The target is a restriction endonuclease from Bacillota, or possibly one domain of it. Enzymes of this kind cut DNA at specific sequences.

Target sequence: MFIPLKDTVLEMSPIDFEKYALQVLKSKIKGLENVKFIHNKIIEAYDGNYQLDGYIEFEVMGVLYKTIVECKHYKYPISREIIQKVYDNLRAVGAHKGIVVSTSNFQSGAITYAKNHGIALIQLTESGENYKMRGRYNVILNRSYTPYNGGLPYIGVMVGSGLNDIGVTCSYLSPYSDKLKEFLIDIE

The site centers on an exposed strand edge, target residues G167 to Y172, beside a largely hydrophobic patch that includes I155 and V157. A 64-residue minibinder pairs its first strand with that edge and lays its helix across the patch.

Starting binder: RKLKEGDKIKVTLANGRELKVEIIEISEDGKYVEVKVLGPKSPPTSKEYEQIMFLVDIVYKAFQ

Predicted starting complex, target first:
């Protein structure tokens, strides 16, 4: 696993963040056949070239699945408009799914749009150790807001719209949850 | 749109445990959110509560 020189996900360069995000995704995706992870993929489409921060290919029962990855190393919340641009790229290159990996929070409009367009939203932030050093932020419930993540330097959270009476889903990326894999193989 | 009393969040903790969380009260200044964990067979541990609070904060920020 690539570990940032600055001890923090938030302080690494955008290029280093892209590489790091792919390493995190690779570590959370298991049980897929013929999996390829490519950083900085260029795809030629009928209307021009598209440069993607990341690209994932895998096979299920002989069918090839394509997922694009876009990384946002931003200080501002991720808006619906940003996700709309990712969807445009997804359609142009003929991919099945998209993943947006961000250092910042997603706005509610982004969460709604992503759900309806085959895009997973993942926030990567500091783990408890690093966040405690920066834990001068106020937290909801007036408690530590940087839980320990098993010695990993990050906490990854996948955010999405809920179903029925659930408005939002919010899931730790962990080896004990298949939420990301389930998303990748869901063709509908 | 803002998070409000009665809203429900489905969370998945680091150990894979899935829980429903209901917003009971949001303080006037937004610094504190009171939540209720709905119907778990066993109560969340201390560390599980830390993760719940962290995930609720993620959701709260999305709906500011």
């Amino acid at each position: 696993m690539f570990i940032p020189l600055k001890d923090t996900v938030l302080e690494m360069s955008p290029i280093d963040f892209e590489k790091y995000a792919l390493q995190v995704l690779k570590s959370k995706i298991k049980g897929l056949e013929n999996v390829k992870f490519i950083h900085n993929k260029i795809i030629e489409a009928y209307d021009g070239n598209y440069q993607l921060d990341g690209y994932i290919e895998f096979e299920v029962m002989g069918v090839l699945y394509k997922t694009i990855v876009e990384c946002k190393h931003y200080k501002y919340p991720i808006s619906r408009e940003i996700i709309q641009k990712v969807y445009d790229n997804l359609r142009a290159v003929g991919a099945h799914k998209g993943i947006v990996v961000s250092t910042s929070n997603f706005q509610s409009g982004a969460i709604t749009y992503a759900k309806n367009h085959g895009i997973a939203l993942i926030q990567l932030t500091e783990s408890g150790e690093n966040y405690k050093m920066r834990g001068r932020y106020n937290v909801i419930l007036n408690r530590s807001y940087t839980p320990y993540n098993g010695g990993l330097p990050y906490i990854g959270v996948m955010v999405g719209s809920g179903l029925n009476d659930i408005g939002v889903t919010c899931s730790y990326l962990s080896p004990y949850s298949d939420k990301l894999k389930e998303f990748l193989i869901d063709i509908e | 749109r803002k998070l409000k009393e009665g809203d429900k969040i489905k969370v998945t903790l680091a150990n894979g445990r899935e829980l429903k969380v209901e917003i009971i009260e949001i303080s006037e200044d937004g610094k504190y959110v009171e939540v209720k964990v709905l119907g778990p067979k066993s109560p969340p541990t201390s560390k599980e509560y830390e993760q719940i609070m962290f995930l609720v904060d993620i959701v709260y920020k999305a709906f500011q």

All structures and binding effects here come from computation, with no measurements behind them. Each candidate is built from the incumbent, the best design so far, and compared with it.

## Candidate 1

Changing K to N at position 10 seems not to matter for predicted binding. This strand residue keeps its backbone hydrogen bonds to the target's V168 and C170. Asparagine removes a positive charge near the target's K179 and touches T169, but neither brings a net benefit. The starting design remains the incumbent.

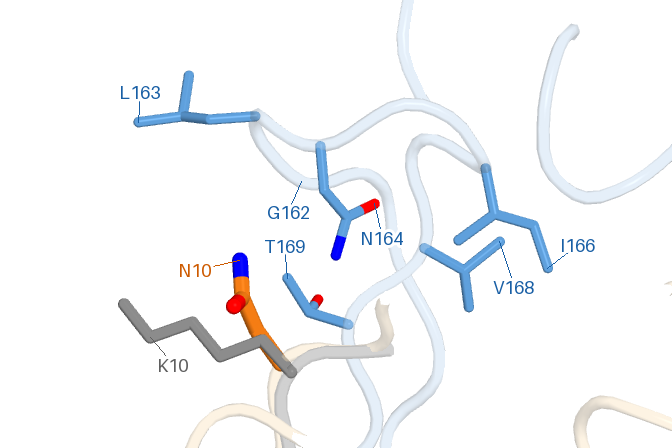
K to N at position 10 near target V168 and T169, with the old side chain gray, the new one orange and target residues blue. In every panel, a dashed line is a polar contact in that particular model; the text counts only contacts that most of the models share.

## Candidate 2

Changing A to Q at position 62 and F to T at position 63 signals a possible affinity loss. At the helix end, A62 shares a backbone hydrogen bond with the target's S108, while F63 rests against S108 and V168. The candidate cannot be placed reliably and is dropped. Losing the aromatic ring may matter, though neither change is tested alone.

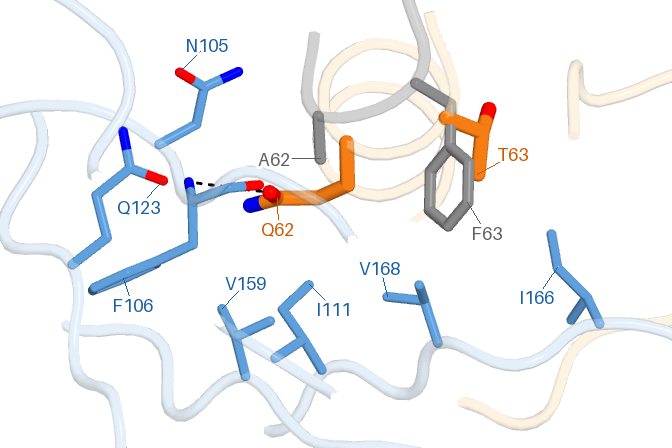
A to Q at position 62 and F to T at position 63, near target N105, I111 and V168.

## Candidate 3

Consider L to A at position 13 and V to I at position 59. Predicted affinity is lowered. The strand's L13 only grazes the target, whereas the helix's V59 sits against the target's V168 and C170. No reliable binding mode emerges. Isoleucine might crowd the interface, or alanine might weaken the binder's fold. Neither is kept.

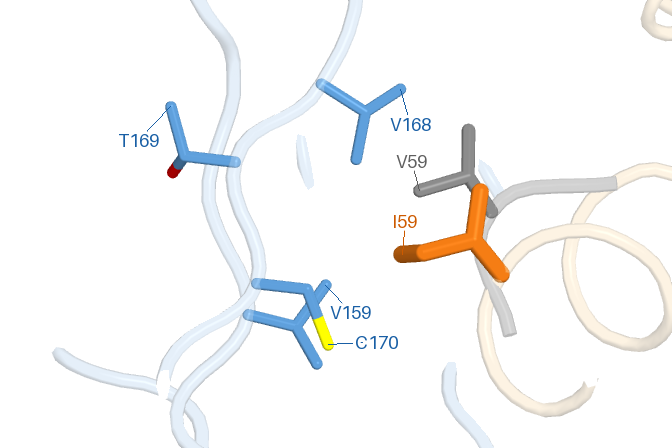
V to I at position 59, near target V168 and C170.

## Candidate 4

Changing K to D at position 10 appears to leave modelled binding about the same. The backbone bonds to the target's V168 and C170 survive, and aspartate touches T169, although the binder shifts. A negative charge might suit the target's K179, but no salt bridge appears. Position 10 seems to work mainly through its backbone, and the lysine stays.

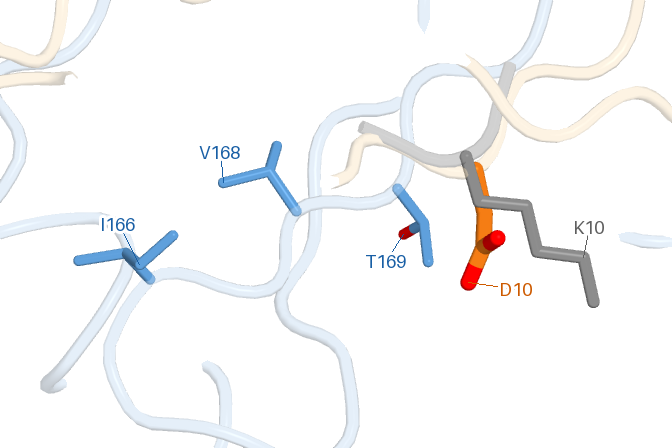
K to D at position 10, near target V168 and T169.

## Candidate 5

Changing F to H at position 54 brings a large predicted affinity gain. In the helix, phenylalanine lies against the target's T125, I155, V157 and Y172. Histidine touches less of the patch but hydrogen bonds to Y172 while still resting against it. A ring with polar atoms seems to suit a spot lined with hydroxyl groups. This becomes the incumbent.

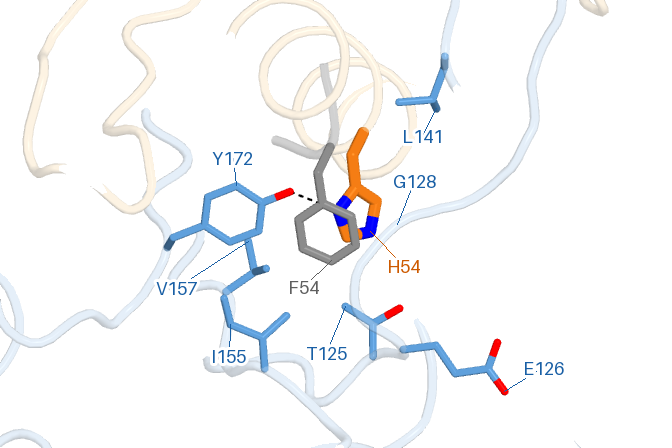
F to H at position 54, near target T125, I155, V157 and Y172.

## Candidate 6

Consider V to K at position 59. Expected affinity falls sharply. Valine fits against the target's V168 and C170, and with lysine the model finds no dependable placement. Burying a long, charged side chain on this nonpolar surface is probably costly, so valine stays.

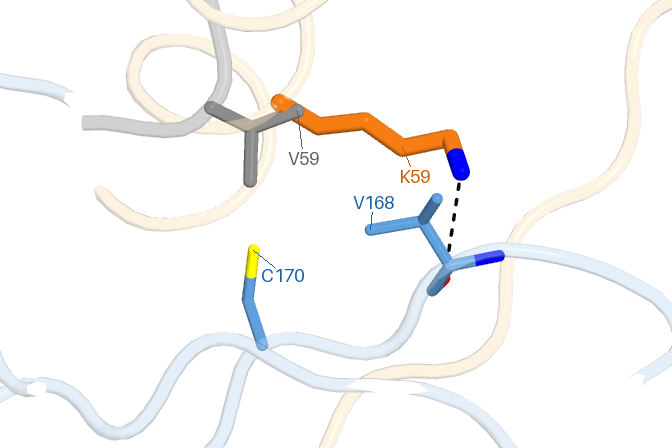
V to K at position 59, near target V168 and C170.

## Candidate 7

Changing E to Q at position 18 and L to F at position 55 seems to hurt predicted binding badly. On the second strand, glutamine gives up the salt bridge to the target's K179. Phenylalanine retains leucine's contacts with the target's V157, C170 and Y172 and adds S171, but the binder's I58 and V59 lose touch with C170. Lost charge pairing, crowding or both could be responsible, and the pair is discarded.

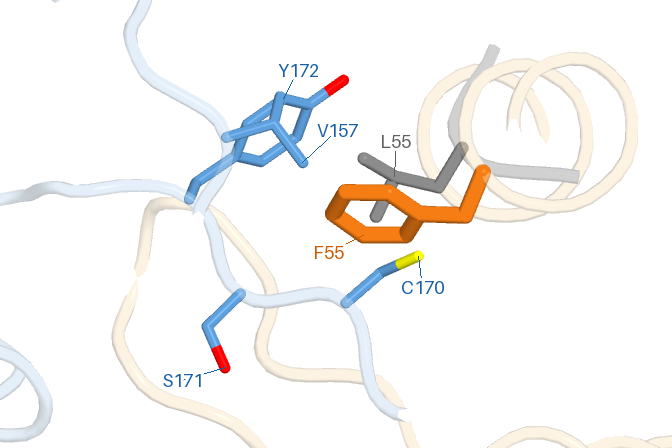
L to F at position 55, near target V157, C170 and Y172.

## Candidate 8

Changing A to I at position 14 and Q to W at position 51 points to a possible affinity gain. In its loop, isoleucine keeps the backbone bond to the target's S174 and trades contact with Y148 for I155 and Y172. In the helix, tryptophan meets the target's Y172, as glutamine does. More hydrophobic surface around that tyrosine plausibly helps, though the credit cannot be divided. Both changes enter the incumbent.

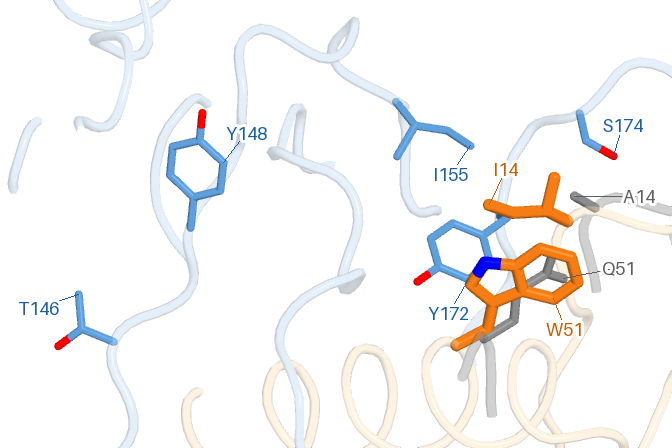
A to I at position 14 and Q to W at position 51, near target Y148, I155 and Y172.

## Candidate 9

Consider L to A at position 55. Modelled affinity drops steeply. Leucine spans the target's V157, C170 and Y172, but alanine reaches only C170, and the binder's I58 loses its own contact there. The short side chain probably leaves a cavity in the middle of the interface. Leucine stays.

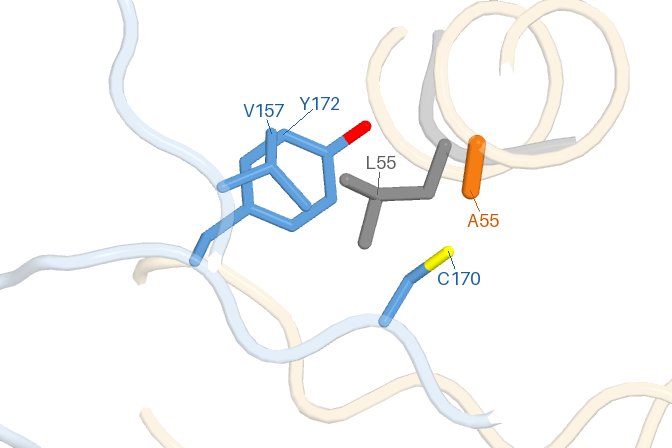
L to A at position 55, near target V157, C170 and Y172.

## Candidate 10

Changing M to A at position 53 and D to N at position 57 seems to help predicted binding. Methionine touches the target's M133, whereas alanine meets I3. Aspartate has no lasting target contact, but asparagine hydrogen bonds to the backbone of the target's P4 and K6 and rests against L5.

Beyond the helix, the binder's K31 and V33 gain backbone bonds to the target's L5 and I3, pairing the third strand with the target's N-terminus. Alanine may make room for that segment, while asparagine's amide can donate hydrogen bonds that aspartate cannot. The two are carried forward together.

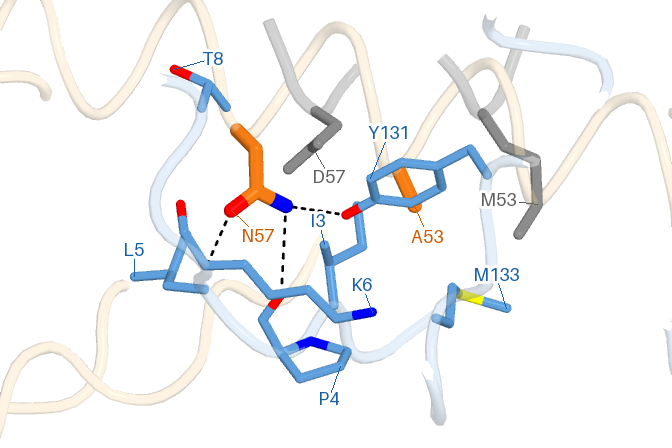
M to A at position 53 and D to N at position 57, near target I3, P4, L5 and K6.

## Candidate 11

Changing Y to Q at position 32 and W to F at position 51 carries a large predicted affinity loss. Y32, on the third strand, lies against the target's P4, a contact glutamine loses. Phenylalanine keeps the target's Y172 but exchanges Y148 for Y145 and P147. The binder's V33, E34 and V35 also lose contacts with the target's N-terminus. Loosening there may explain the result, but either change could contribute, and neither is kept.

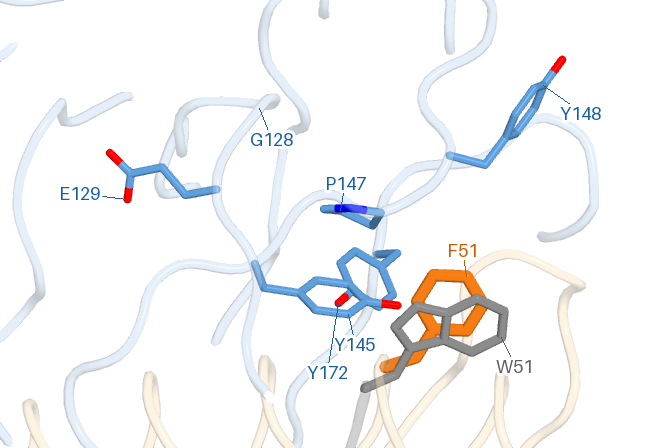
W to F at position 51, near target Y145, P147, Y148 and Y172.

## Candidate 12

Consider K to Y at position 10 and V to I at position 33. Computed affinity goes down. Tyrosine preserves the backbone bonds to the target's V168 and C170, but the binder's K8 and K20 lose the target's I166. Isoleucine pairs with the target's L141 in place of valine's partners, I3 and L5. Both strand contacts are disturbed, so the cause is unclear. The incumbent stands.

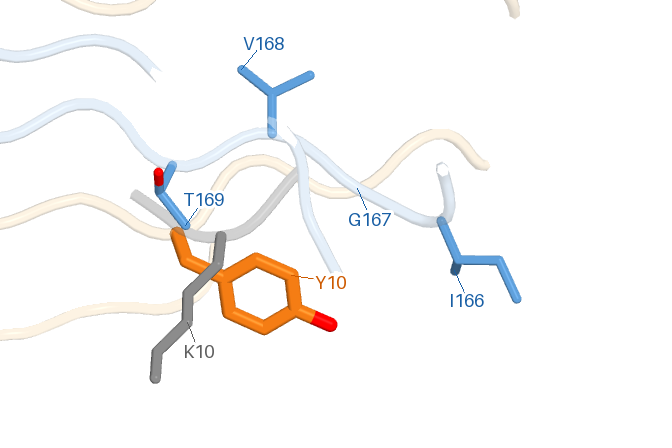
K to Y at position 10, near target I166, V168 and T169.

## Candidate 13

Changing K to N at position 10 and H to I at position 54 appears to weaken modelled binding greatly. Asparagine keeps the strand's backbone bonds at its position, though the binder's K8 and K20 lose the target's I166. In the incumbent, H54 hydrogen bonds to the target's T125 and Y172 and touches Y131, while isoleucine only brushes the first two. Since asparagine alone is neutral in the starting design, losing histidine is the likelier cause. Both changes are dropped.

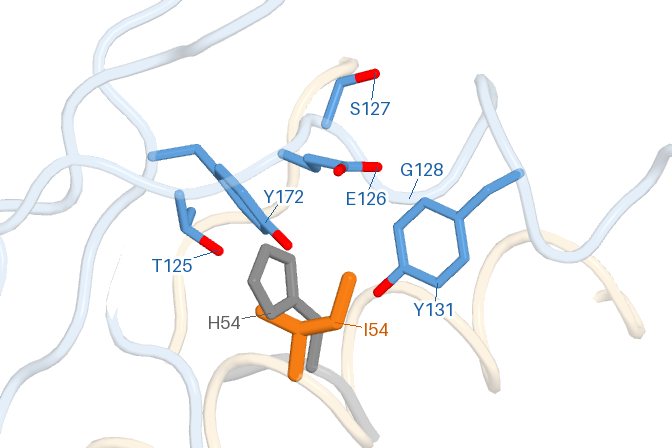
H to I at position 54, near target T125, Y131 and Y172.

## Candidate 14

Changing Y to F at position 49 and K to L at position 61 suggests a possible affinity loss. Position 49 moves from the target's M1 to M133, while leucine keeps lysine's contact and backbone bond with N105. The binder's Y32 and N57 both lose their hold on the target's P4. That may account for the decline, though the contacts do not show which change causes it. Neither is adopted.

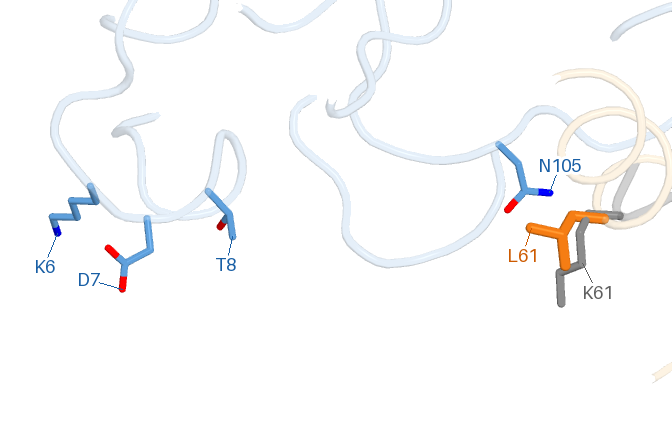
K to L at position 61, near target K6, T8 and N105.

## Candidate 15

Consider V to W at position 33 and L to T at position 55. Predicted affinity is much lower. Tryptophan loses valine's contacts with the target's I3 and L5, and its neighbors let go of the N-terminus as the binder shifts. Threonine, smaller and more polar than leucine, no longer reaches the target's V157. Either could be damaging, and the incumbent is unchanged.

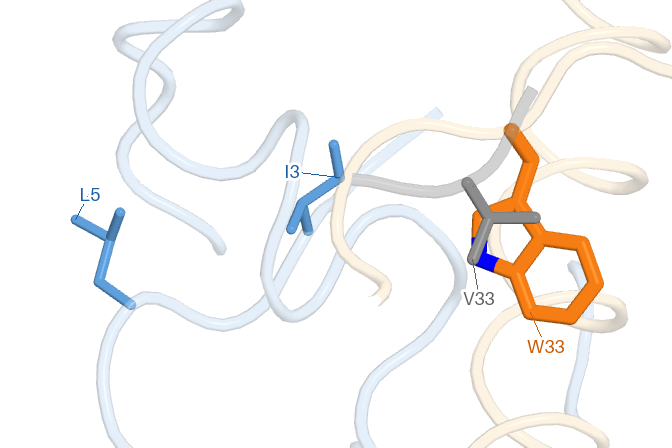
V to W at position 33, near target I3 and L5.

## Candidate 16

Changing A to P at position 62 seems to hurt computed binding severely. Alanine's backbone bonds to the target's S108, and the proline variant has no trustworthy bound position. Proline lacks a backbone NH and probably distorts the helix end, so alanine stays.

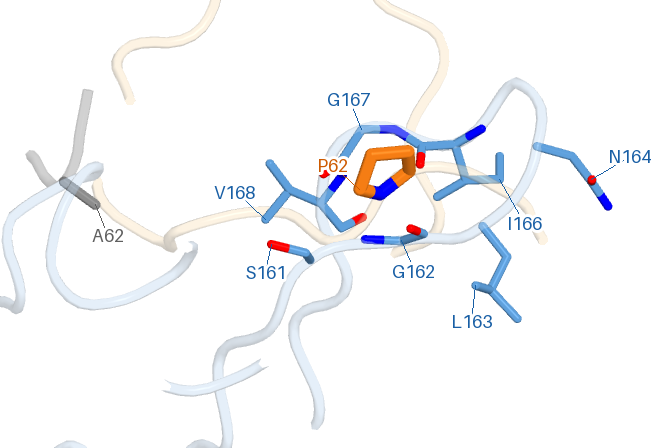
A to P at position 62, overlaid on the earlier design's pose, near target I166, G167 and V168.

## The resulting design

The best design overall is candidate 10, which carries I14, W51, A53, H54 and N57. Its interface is confidently modelled, and it is predicted to bind far better than the starting design.

Final binder: RKLKEGDKIKVTLINGRELKVEIIEISEDGKYVEVKVLGPKSPPTSKEYEWIAHLVNIVYKAFQ

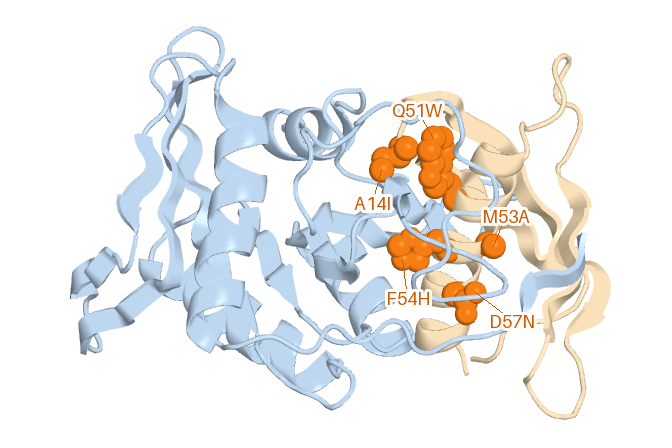
The final complex, with the target pale blue, the binder pale orange and the side chains that differ from the start as orange spheres.

The predictions favor a binder that pairs with two target strands and fills the space alongside them with its helix. Binder positions 8, 10 and 12 follow the target's G167 to Y172 through backbone bonds, with some freedom of side chain at 10. Positions 31 to 35 hold the target's N-terminus, apparently best with tyrosine at 32 and valine at 33, supported by a small residue at 53 and an amide at 57.

Around the target's Y172, the models prefer a hydrogen-bonding histidine at binder position 54 and the hydrophobic pair of isoleucine at 14 and tryptophan at 51. Over the target's V157, V168 and C170, they favor closely fitting nonpolar side chains, with leucine at 55 and valine at 59. The salt bridge from binder E18 and the helix end at A62 and F63 look worth keeping, although E18 and F63 are never changed alone. The clearest things to avoid are a cavity at 55, a buried charge at 59 and proline at 62.